Fitting a nanobody to a helical surface of a DUF2226 protein

How could one small binder satisfy both a cluster of negative charges and the greasy patch beside it? That was the problem posed by this mostly helical site on a DUF2226 domain-containing protein from Syntrophoarchaeum. Carboxylates need polar partners once they lose their water, while nonpolar side chains need a close fit. All structures and binding outcomes here were predicted by computation, and none was measured.

Target sequence, possibly a single domain: MEIDAYRMAGGKLLLTIGRLNIELEEEYANELRKQLEMTEWLEGLLELDEERLDDFREDMLVLITTESEIEMAPREKGLATQFMKGEYTKATLKNILELGMRADIDATRRIVSKYLS

Starting nanobody (VHH): QVQLQESGGGLVQPGGSLRLSCAASGSVSDILLMGWYRQAPGKQREPVAISAKRQGPYYAEPVKGRFTISRDNAQNKVYLQMNSLKPEDTAVYYCWLLLYDSGERSWGQGTQVTVSS

In silico complex, binder last:
């Protein structure tokens, strides 16, 4: 199966997957780029030992708690609480990355790069 | 259930110094983050300094080099040494903490710092 991606006018993205053509408006194209970046980060974070993850937790919690305007749905709060307790799962790490990017995407990138590569 | 008690606020001339203290008491299990926020008249509450358990402290840009946070983990206390005070440092300073077990933030009542000639 062949997958290709093409930039289009107005920030749109055309994805071709075999015979399937999917045109993404700029908003969704930007979200896809974010999700792909997060997937790579998540794979790297899941390989860290607990000591490194504990340090990552502090950095992310400082970032998230210094942003006064982050709204969390009940599920997001529950996963964040699990993360604060040191539960490092795919779900908790993905959730904290999403919260961090919502707070400050550049700061989140800087924190992640500190622990990956 | 945690209670925070701040002290050390007051009126000081520009260029002066103050030392704020905060003691946490009650059902304190394990503190992840502890620190200080401030709120100036007509402004939103903003972070000033945050002490983490594992890594070095965070400081807001306006206070770097002038303020020093320190933490007594055995006594559940945090201190803020404020040097070279400026009129723009005038605010109510709030102690706060983030608990490991609950994931909840607790706030003190605040202490007034006024920098004026």
């Amino acid at each position: 199966m062949e997958i290709d991606a093409y930039r289009m006018a107005g920030g749109k993205l055309l994805l071709t997957i075999g015979r399937l053509n999917i045109e993404l408006e700029e908003e969704y194209a930007n979200e896809l780029r974010k999700q792909l970046e997060m997937t790579e980060w998540l794979e790297g974070l899941l390989e860290l030992d607990e000591e490194r993850l504990d340090d990552f937790r502090e950095d992310m919690l400082v970032l998230i708690t210094t942003e006064s305007e982050i709204e969390m749905a009940p599920r997001e709060k529950g996963l964040a609480t699990q993360f604060m307790k040191g539960e490092y799962t795919k779900a908790t790490l993905k959730n904290i990355l999403e919260l961090g990017m919502r707070a400050d995407i550049d700061a989140t990138r800087r924190i992640v790069s500190k622990y990956l590569s | 259930q945690v209670q925070l008690q701040e002290s050390g606020g007051g009126l000081v001339q520009p260029g002066g110094s103050l030392r704020l203290s905060c003691a946490a008491s009650g059902s304190v299990s394990d503190i992840l983050l502890m620190g200080w926020y401030r709120q100036a008249p007509g402004k939103q509450r903003e972070p000033v300094a945050i002490s983490a358990k594992r890594q070095g402290p965070y400081y807001a840009e306006p206070v770097k080099g002038r303020f020093t946070i320190s933490r007594d983990n055995a006594q559940n206390k945090v201190y803020l040494q404020m040097n070279s005070l400026k009129p723009e440092d005038t605010a109510v300073y709030y102690c706060w903490l983030l608990l490991y077990d609950s994931g909840e933030r607790s706030w003190g009542q605040g202490t007034q710092v006024t920098v004026s000639s």

Residues were numbered sequentially along each chain, without an antibody numbering scheme. At the outset, the binder's CDR2 faced the acidic stretch from target Glu51 to Asp59. Its CDR1 and CDR3 leucines met target Leu61, Val62 and Met84, and its framework reached Thr65 and Thr66. Each design made one swap in the binder and was compared with the template, meaning the best design up to that point.

Design 1. Ser102Val changed a CDR3 serine that only grazed target Thr81. The swap was predicted to be neutral, and the template stayed. Valine settled against target Met72, Ala80 and Met84, a reasonable setting for a nonpolar side chain, but these added contacts brought no clear advantage.

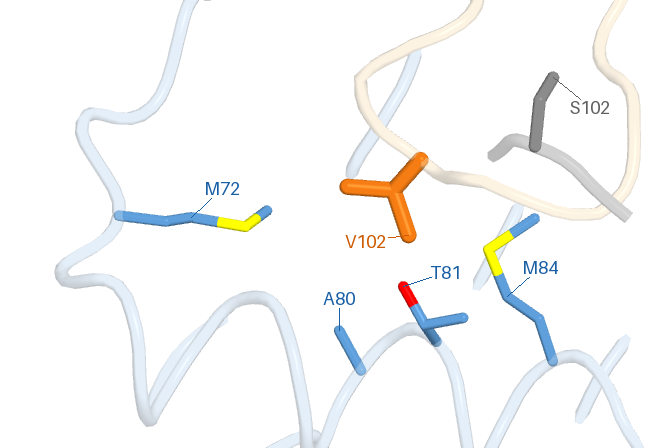
Ser102Val near target Met72, Ala80, Thr81 and Met84, with the old binder laid onto the new pose, the old side chain gray, the new one orange and target residues blue. Only one of the repeated predictions is pictured each time, with dashes for its possible hydrogen bonds; the text counts only contacts that most of the models share.

Design 2. Tyr58Trp replaced a CDR2 ring that rested on target Val62 and Thr66. It came out ahead in the prediction and became the template. Tryptophan kept the same partners, and its broader ring probably covered their methyl groups more fully. Nearby, binder Arg54 gained a salt bridge to target Glu51, while binder Gln55 gained packing against Glu58 and lost its hydrogen bond to Lys114, so the ring may not have acted alone.

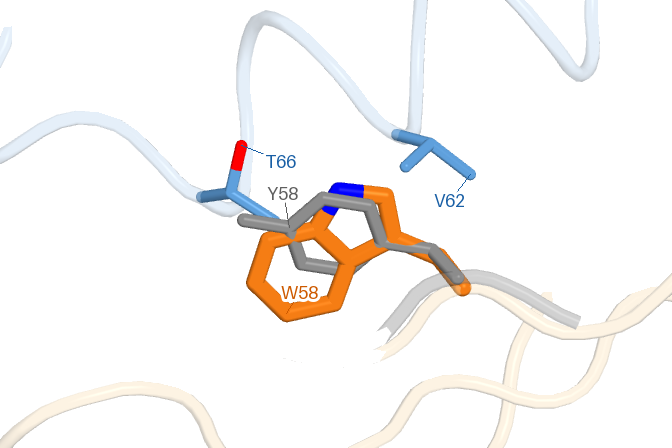
Tyr58Trp with target Val62 and Thr66.

Design 3. Arg105His altered a CDR3 residue that made only glancing contact with target Thr65. Predicted affinity was about the same, and arginine was kept. Histidine touched Thr65 just as lightly, suggesting that neither the long side chain nor its charge was contributing much.

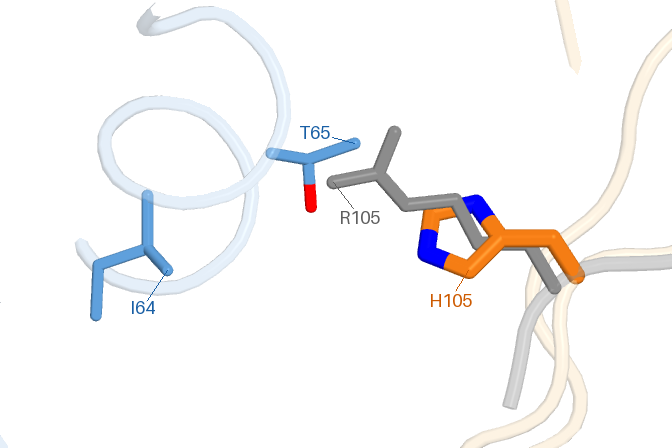
Arg105His beside target Ile64 and Thr65.

Design 4. Tyr100Ser removed a CDR3 ring that had begun against target Met84 and Lys85 but, in the current template, lay on Arg57. The swap was predicted to improve binding and was carried forward. Serine merely brushed target Thr81, Met84 and Lys85. Elsewhere, binder Gln55 recovered its hydrogen bond to Lys114, and binder Leu32 lost contact with Leu61. Serine's own contacts did not explain the gain; perhaps the loop sat more comfortably without a bulky ring.

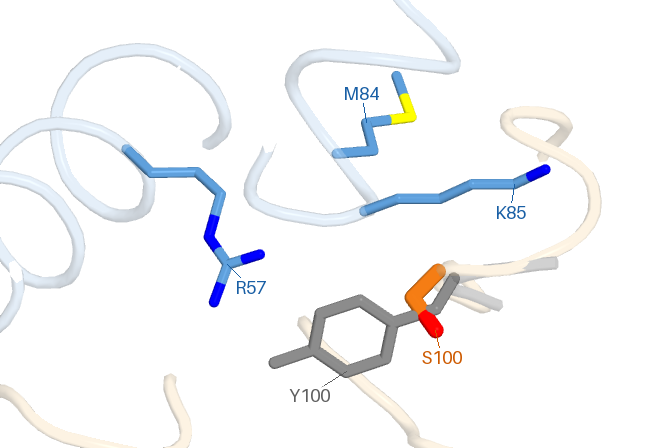
Tyr100Ser with target Arg57, Met84 and Lys85.

Design 5. Leu32Trp enlarged a CDR1 residue that leaned on target Met84. Predicted affinity was far lower, so leucine stayed. Tryptophan reached target Arg57, Glu58, Leu61 and Met84 and hydrogen-bonded to Glu58, while binder Leu98 shifted from Met84 to Leu61. The longer contact list was misleading: the ring probably crowded this space and intruded on charged residues.

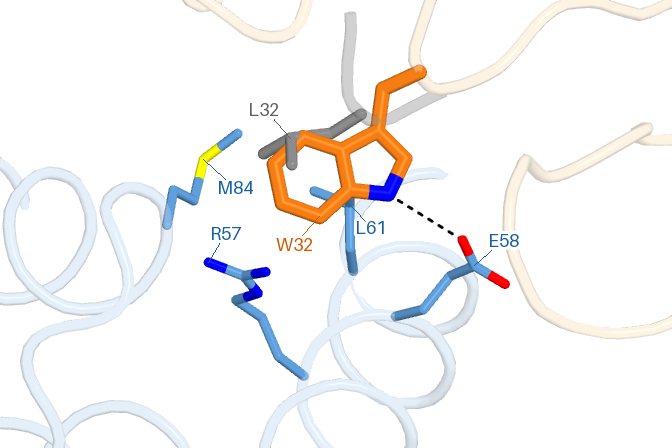
Leu32Trp among target Arg57, Glu58, Leu61 and Met84.

Design 6. Ser102Thr added a methyl group to the CDR3 serine at the edge of target Thr81. The prediction was essentially unchanged, and the swap was not adopted. Threonine also only skimmed Thr81, so the methyl apparently found nothing useful to cover.

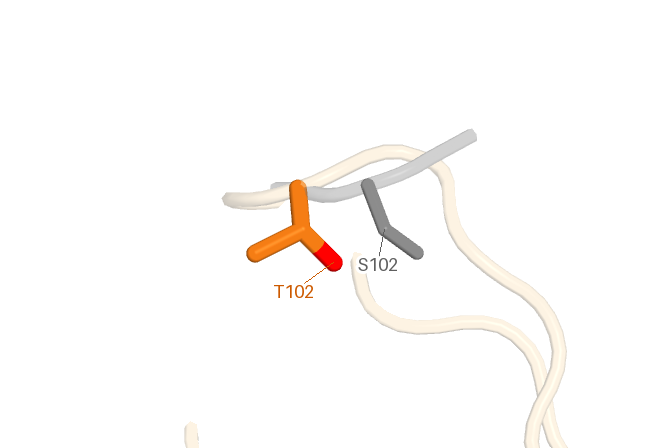
Ser102Thr, with no target residue close enough to be drawn.

Design 7. Leu33Gln put an amide in place of the CDR1 leucine that nestled against target Leu61 and Val62. This design fell far behind in the prediction. Glutamine hardly engaged Glu58, Leu61, Val62 or Thr65. Although binder Ile50 picked up Thr65, Arg54 lost its hydrogen bond to the target's Glu51 backbone, and Gln55 lost its bond to Asp59. A polar group was probably a poor match for this hydrophobic patch, and the disturbance seemed to spread to CDR2.

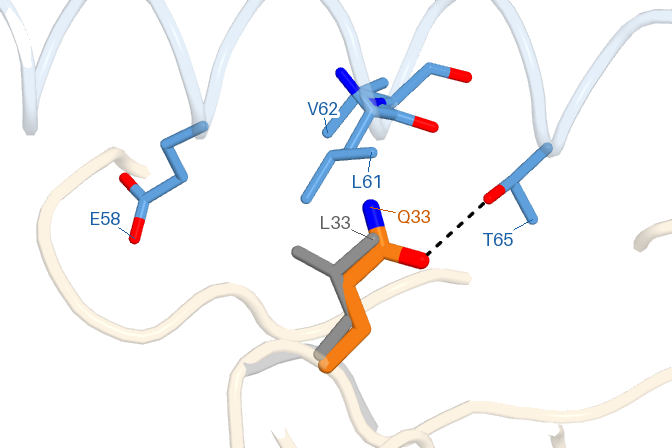
Leu33Gln facing target Glu58, Leu61, Val62 and Thr65.

Design 8. Ser100Leu revisited the CDR3 position where serine lightly touched target Thr81, Met84 and Lys85. It was predicted to be deleterious, and serine remained. Leucine lay against Lys85, evidently without benefit. Since serine had now outranked both tyrosine and leucine, the position seemed to prefer a small, polar residue.

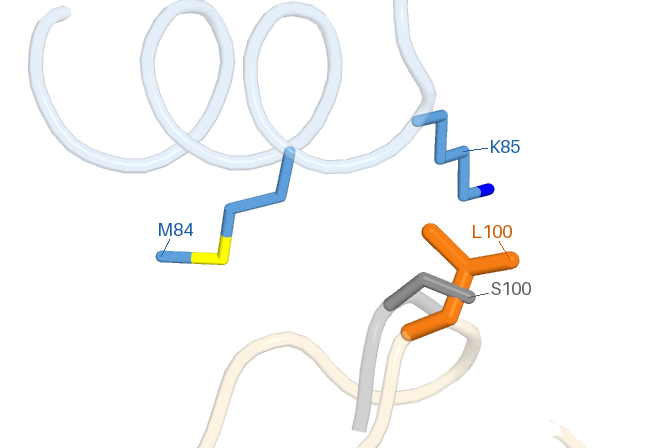
Ser100Leu next to target Met84 and Lys85.

Design 9. Arg54Lys exchanged one positive side chain for another in CDR2. Arginine formed salt bridges with target Glu51 and Asp55, packed against Asp54 and Glu58, and hydrogen-bonded to the Glu51 backbone and, through its own backbone, to Glu58. Lysine came out behind in the prediction. It held only the Asp55 bridge and the backbone bond to Glu58, and binder Gln55 lost its bonds to target Asp59 and the Asp55 backbone. Charge alone seemed insufficient, probably because arginine's flat guanidinium group can engage several partners at once.

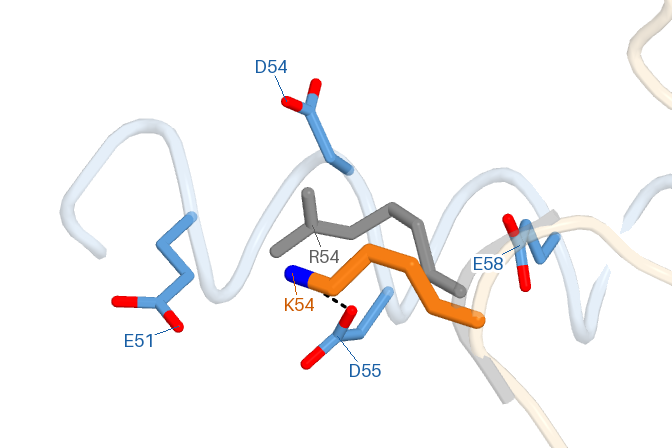
Arg54Lys with target Glu51, Asp54, Asp55 and Glu58.

Design 10. Arg54Tyr placed an uncharged ring at the same position, where arginine bridged target Glu51 and Asp55. The swap was predicted to impair binding severely, and the template kept arginine. The pose shifted, leaving tyrosine with only packing and a backbone hydrogen bond to Glu58. Binder Gln55 lost the same bonds as with lysine, and Ile50 came off target Val62. The order of arginine, then lysine, then tyrosine suggested that both charge and shape mattered.

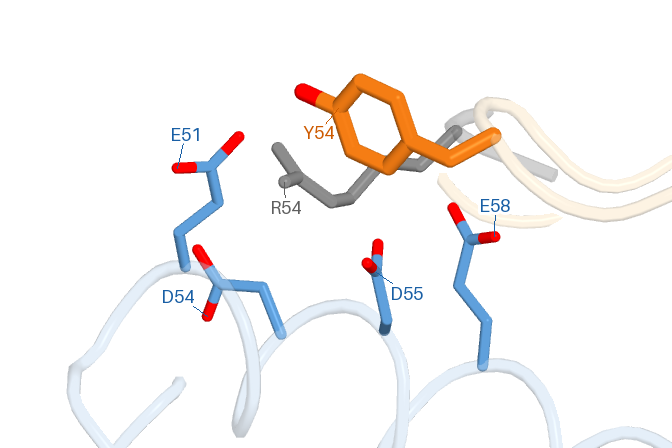
Arg54Tyr with target Glu51, Asp54, Asp55 and Glu58.

Design 11. Leu32Phe brought a phenyl ring to the CDR1 position that contacted target Met84. Predicted affinity was lower, and the swap was dropped. Like tryptophan, phenylalanine spread across Arg57, Glu58, Leu61 and Met84. The penalty grew with ring size, which fitted the idea of limited room here.

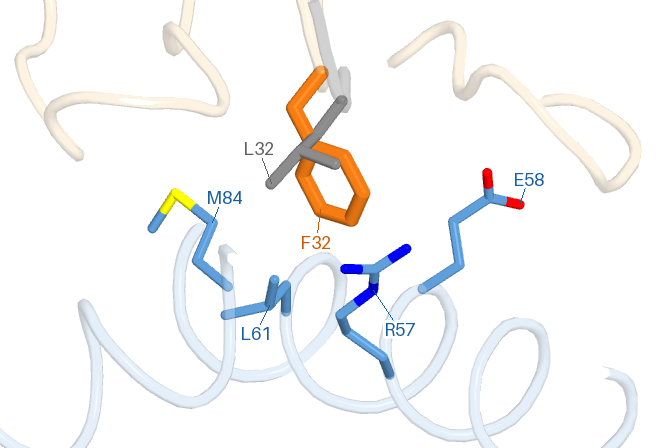
Leu32Phe among target Arg57, Glu58, Leu61 and Met84.

Design 12. Ile50Met substituted a longer, unbranched side chain for the CDR2 isoleucine that sat against target Val62. The design was inferior by the score. Methionine left Val62 for Thr65 and Thr66, and trading a compact hydrophobic contact for a flexible reach toward more polar residues was the likely cost.

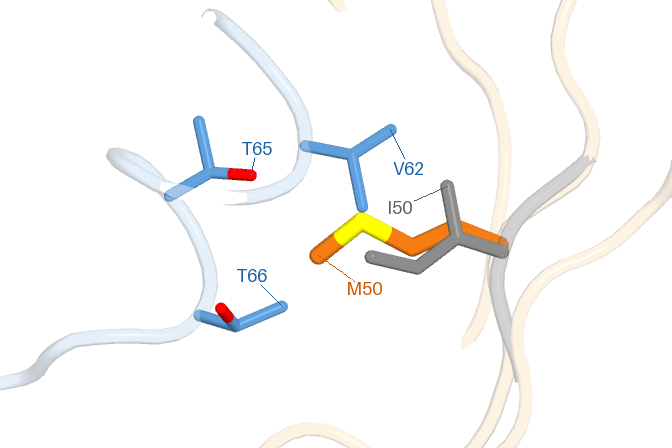
Ile50Met near target Val62, Thr65 and Thr66.

Design 13. Gly103Phe added a ring in CDR3, where glycine scarcely met target Thr81 and Met84. It finished level with the template in the prediction, so glycine stayed. Phenylalanine lay against target Ile64, Met72, Ala80 and Met84. As with valine at position 102, reaching this nonpolar surface gave no net gain, a result the contacts did not explain.

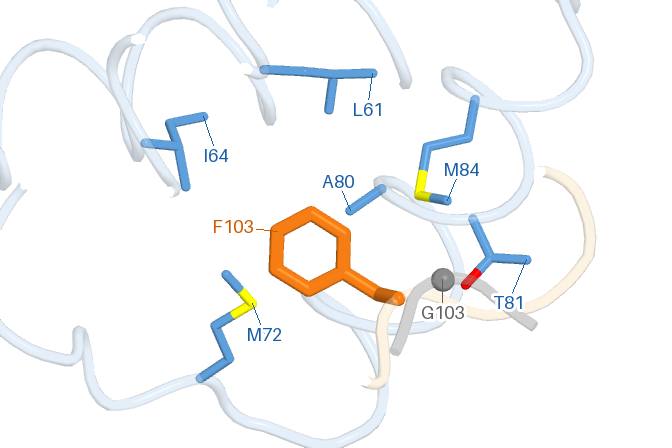
Gly103Phe with target Leu61, Ile64, Met72, Ala80, Thr81 and Met84.

Design 14. Trp58His shrank the CDR2 ring covering target Val62 and Thr66. The effect was predicted to be strongly deleterious. Histidine retained Val62 but no longer reached Thr66. With tryptophan ahead of tyrosine and far ahead of the small, polar histidine, this position appeared to reward a broad ring spanning both residues.

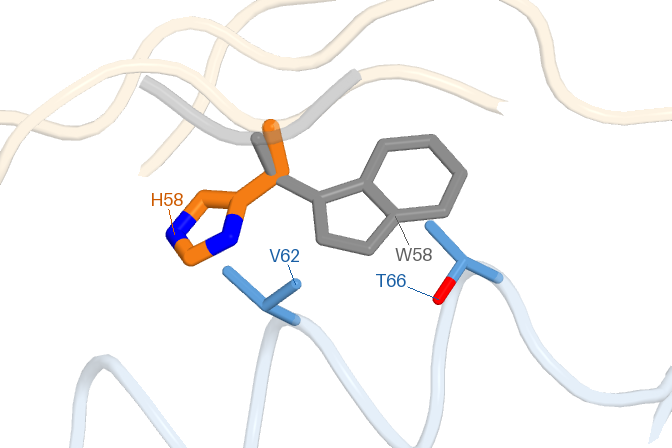
Trp58His with target Val62 and Thr66.

Design 15. Arg105Trp replaced the CDR3 arginine, which in this template hydrogen-bonded to the backbone of target Thr65. The swap was predicted to be neutral and was left out. Tryptophan pressed against Thr65 and Met84, but binder Trp96 lost Thr65, and binder Leu32 moved from Met84 to Arg57 and Glu58. The new ring seemed mainly to take over surface that its neighbors had already covered.

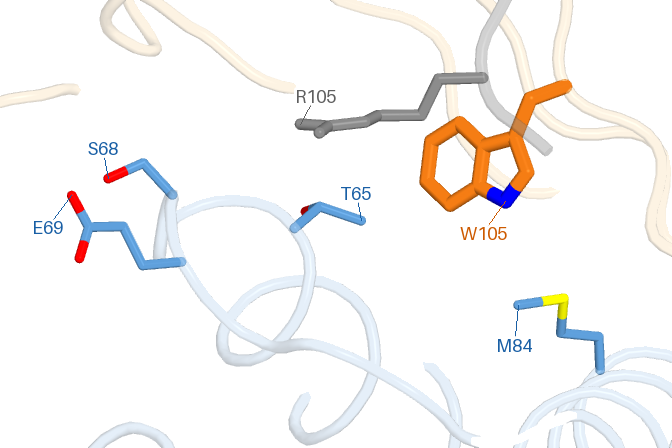
Arg105Trp near target Thr65, Ser68, Glu69 and Met84.

Design 16. Leu98Phe made an aromatic residue of the CDR3 leucine lying on target Met84. It was predicted to impair binding, and leucine was retained. Phenylalanine kept Met84 and added Thr65, so lost contacts were not the explanation. As at position 32, a rigid ring may have fitted beside Met84 less well than leucine.

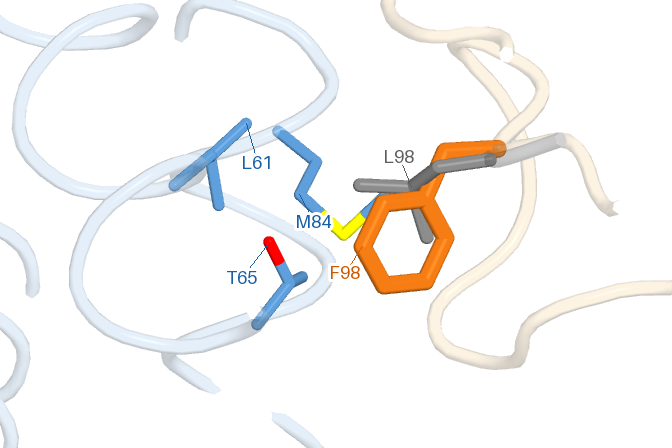
Leu98Phe with target Leu61, Thr65 and Met84.

Design 17. Gly103Glu introduced a negative charge at the CDR3 glycine on the fringe of target Thr81 and Met84. Predicted affinity was higher, and this became the template. Glutamate made only faint contact with target Lys77 and Thr81. In the framework, however, binder Tyr37 gained hydrogen bonds to the backbones of target Thr66 and Ser68, and packed against Ser68. Attraction toward Lys77 or a subtle reseating of the binder could have helped. Simply replacing glycine seemed insufficient, since phenylalanine had been neutral.

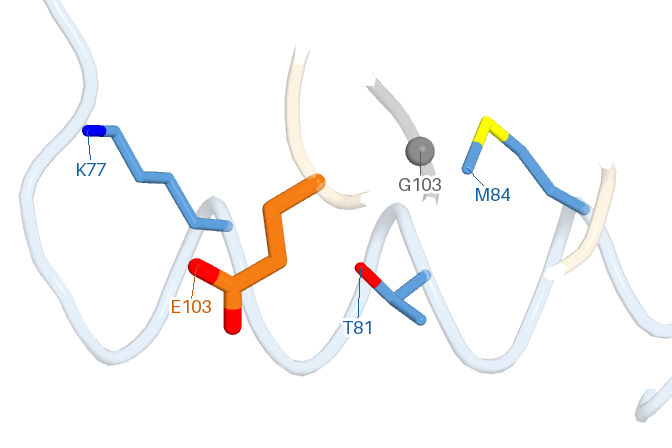
Gly103Glu near target Lys77, Thr81 and Met84.

Design 18. Ser102Thr was tried again, now beside Glu103, with the serine lightly touching target Thr81 and Met84. This time it came out behind in the prediction, and serine stayed. Threonine's own contacts were just as faint, but binder Tyr37 lost its new interactions with target Thr66 and Ser68. A previously neutral swap had become costly, possibly because a branched side chain disturbed the arrangement that Glu103 favored.

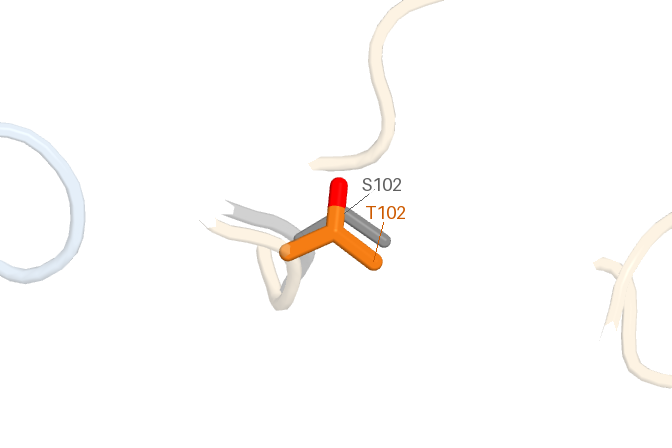
Ser102Thr in the Glu103 template, with no target residue close enough to be drawn.

The best design overall was design 17, carrying Tyr58Trp + Tyr100Ser + Gly103Glu. It came out far ahead of the starting nanobody in the prediction, and its interface was modelled with confidence.

Final nanobody: QVQLQESGGGLVQPGGSLRLSCAASGSVSDILLMGWYRQAPGKQREPVAISAKRQGPWYAEPVKGRFTISRDNAQNKVYLQMNSLKPEDTAVYYCWLLLSDSEERSWGQGTQVTVSS

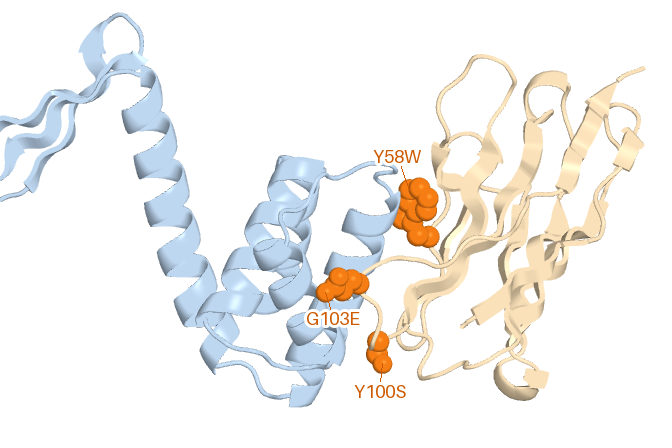
The whole final complex, with the target pale blue, the binder pale orange and the side chains that differ from the start shown as orange spheres.

So what did this target want from a binder? At the acidic stretch, the predictions favored arginine at binder position 54, which in the final model formed a salt bridge with target Asp55 and packed against Asp54 and Glu58. Backbone hydrogen bonds from CDR2 held Glu58, and binder Gln55, never itself swapped, bonded to target Asp59, Lys114 and Tyr115.

On the nonpolar surface, the predictions favored a broad tryptophan at position 58 over target Val62 and Thr66, and aliphatic side chains elsewhere: Leu33 on target Leu61 and Val62, Ile50 on Val62, and Leu32 and Leu98 on Met84. Binder Tyr37 and Trp96, also untested, completed the contact around target Thr65, with Tyr37 bonding to the target backbone.

Along the CDR3 edge, the predictions favored serine at 100, serine over threonine at 102 once Glu103 was present, and glutamate at 103 near target Lys77, which formed a salt bridge with binder Glu104 in the final model. Position 105 was tolerant. The changes to avoid were rings at 32 or 98, a polar amide at 33, methionine at 50, loss of arginine at 54, a small ring at 58 and bulk at 100. Added contacts alone were a poor guide to predicted affinity.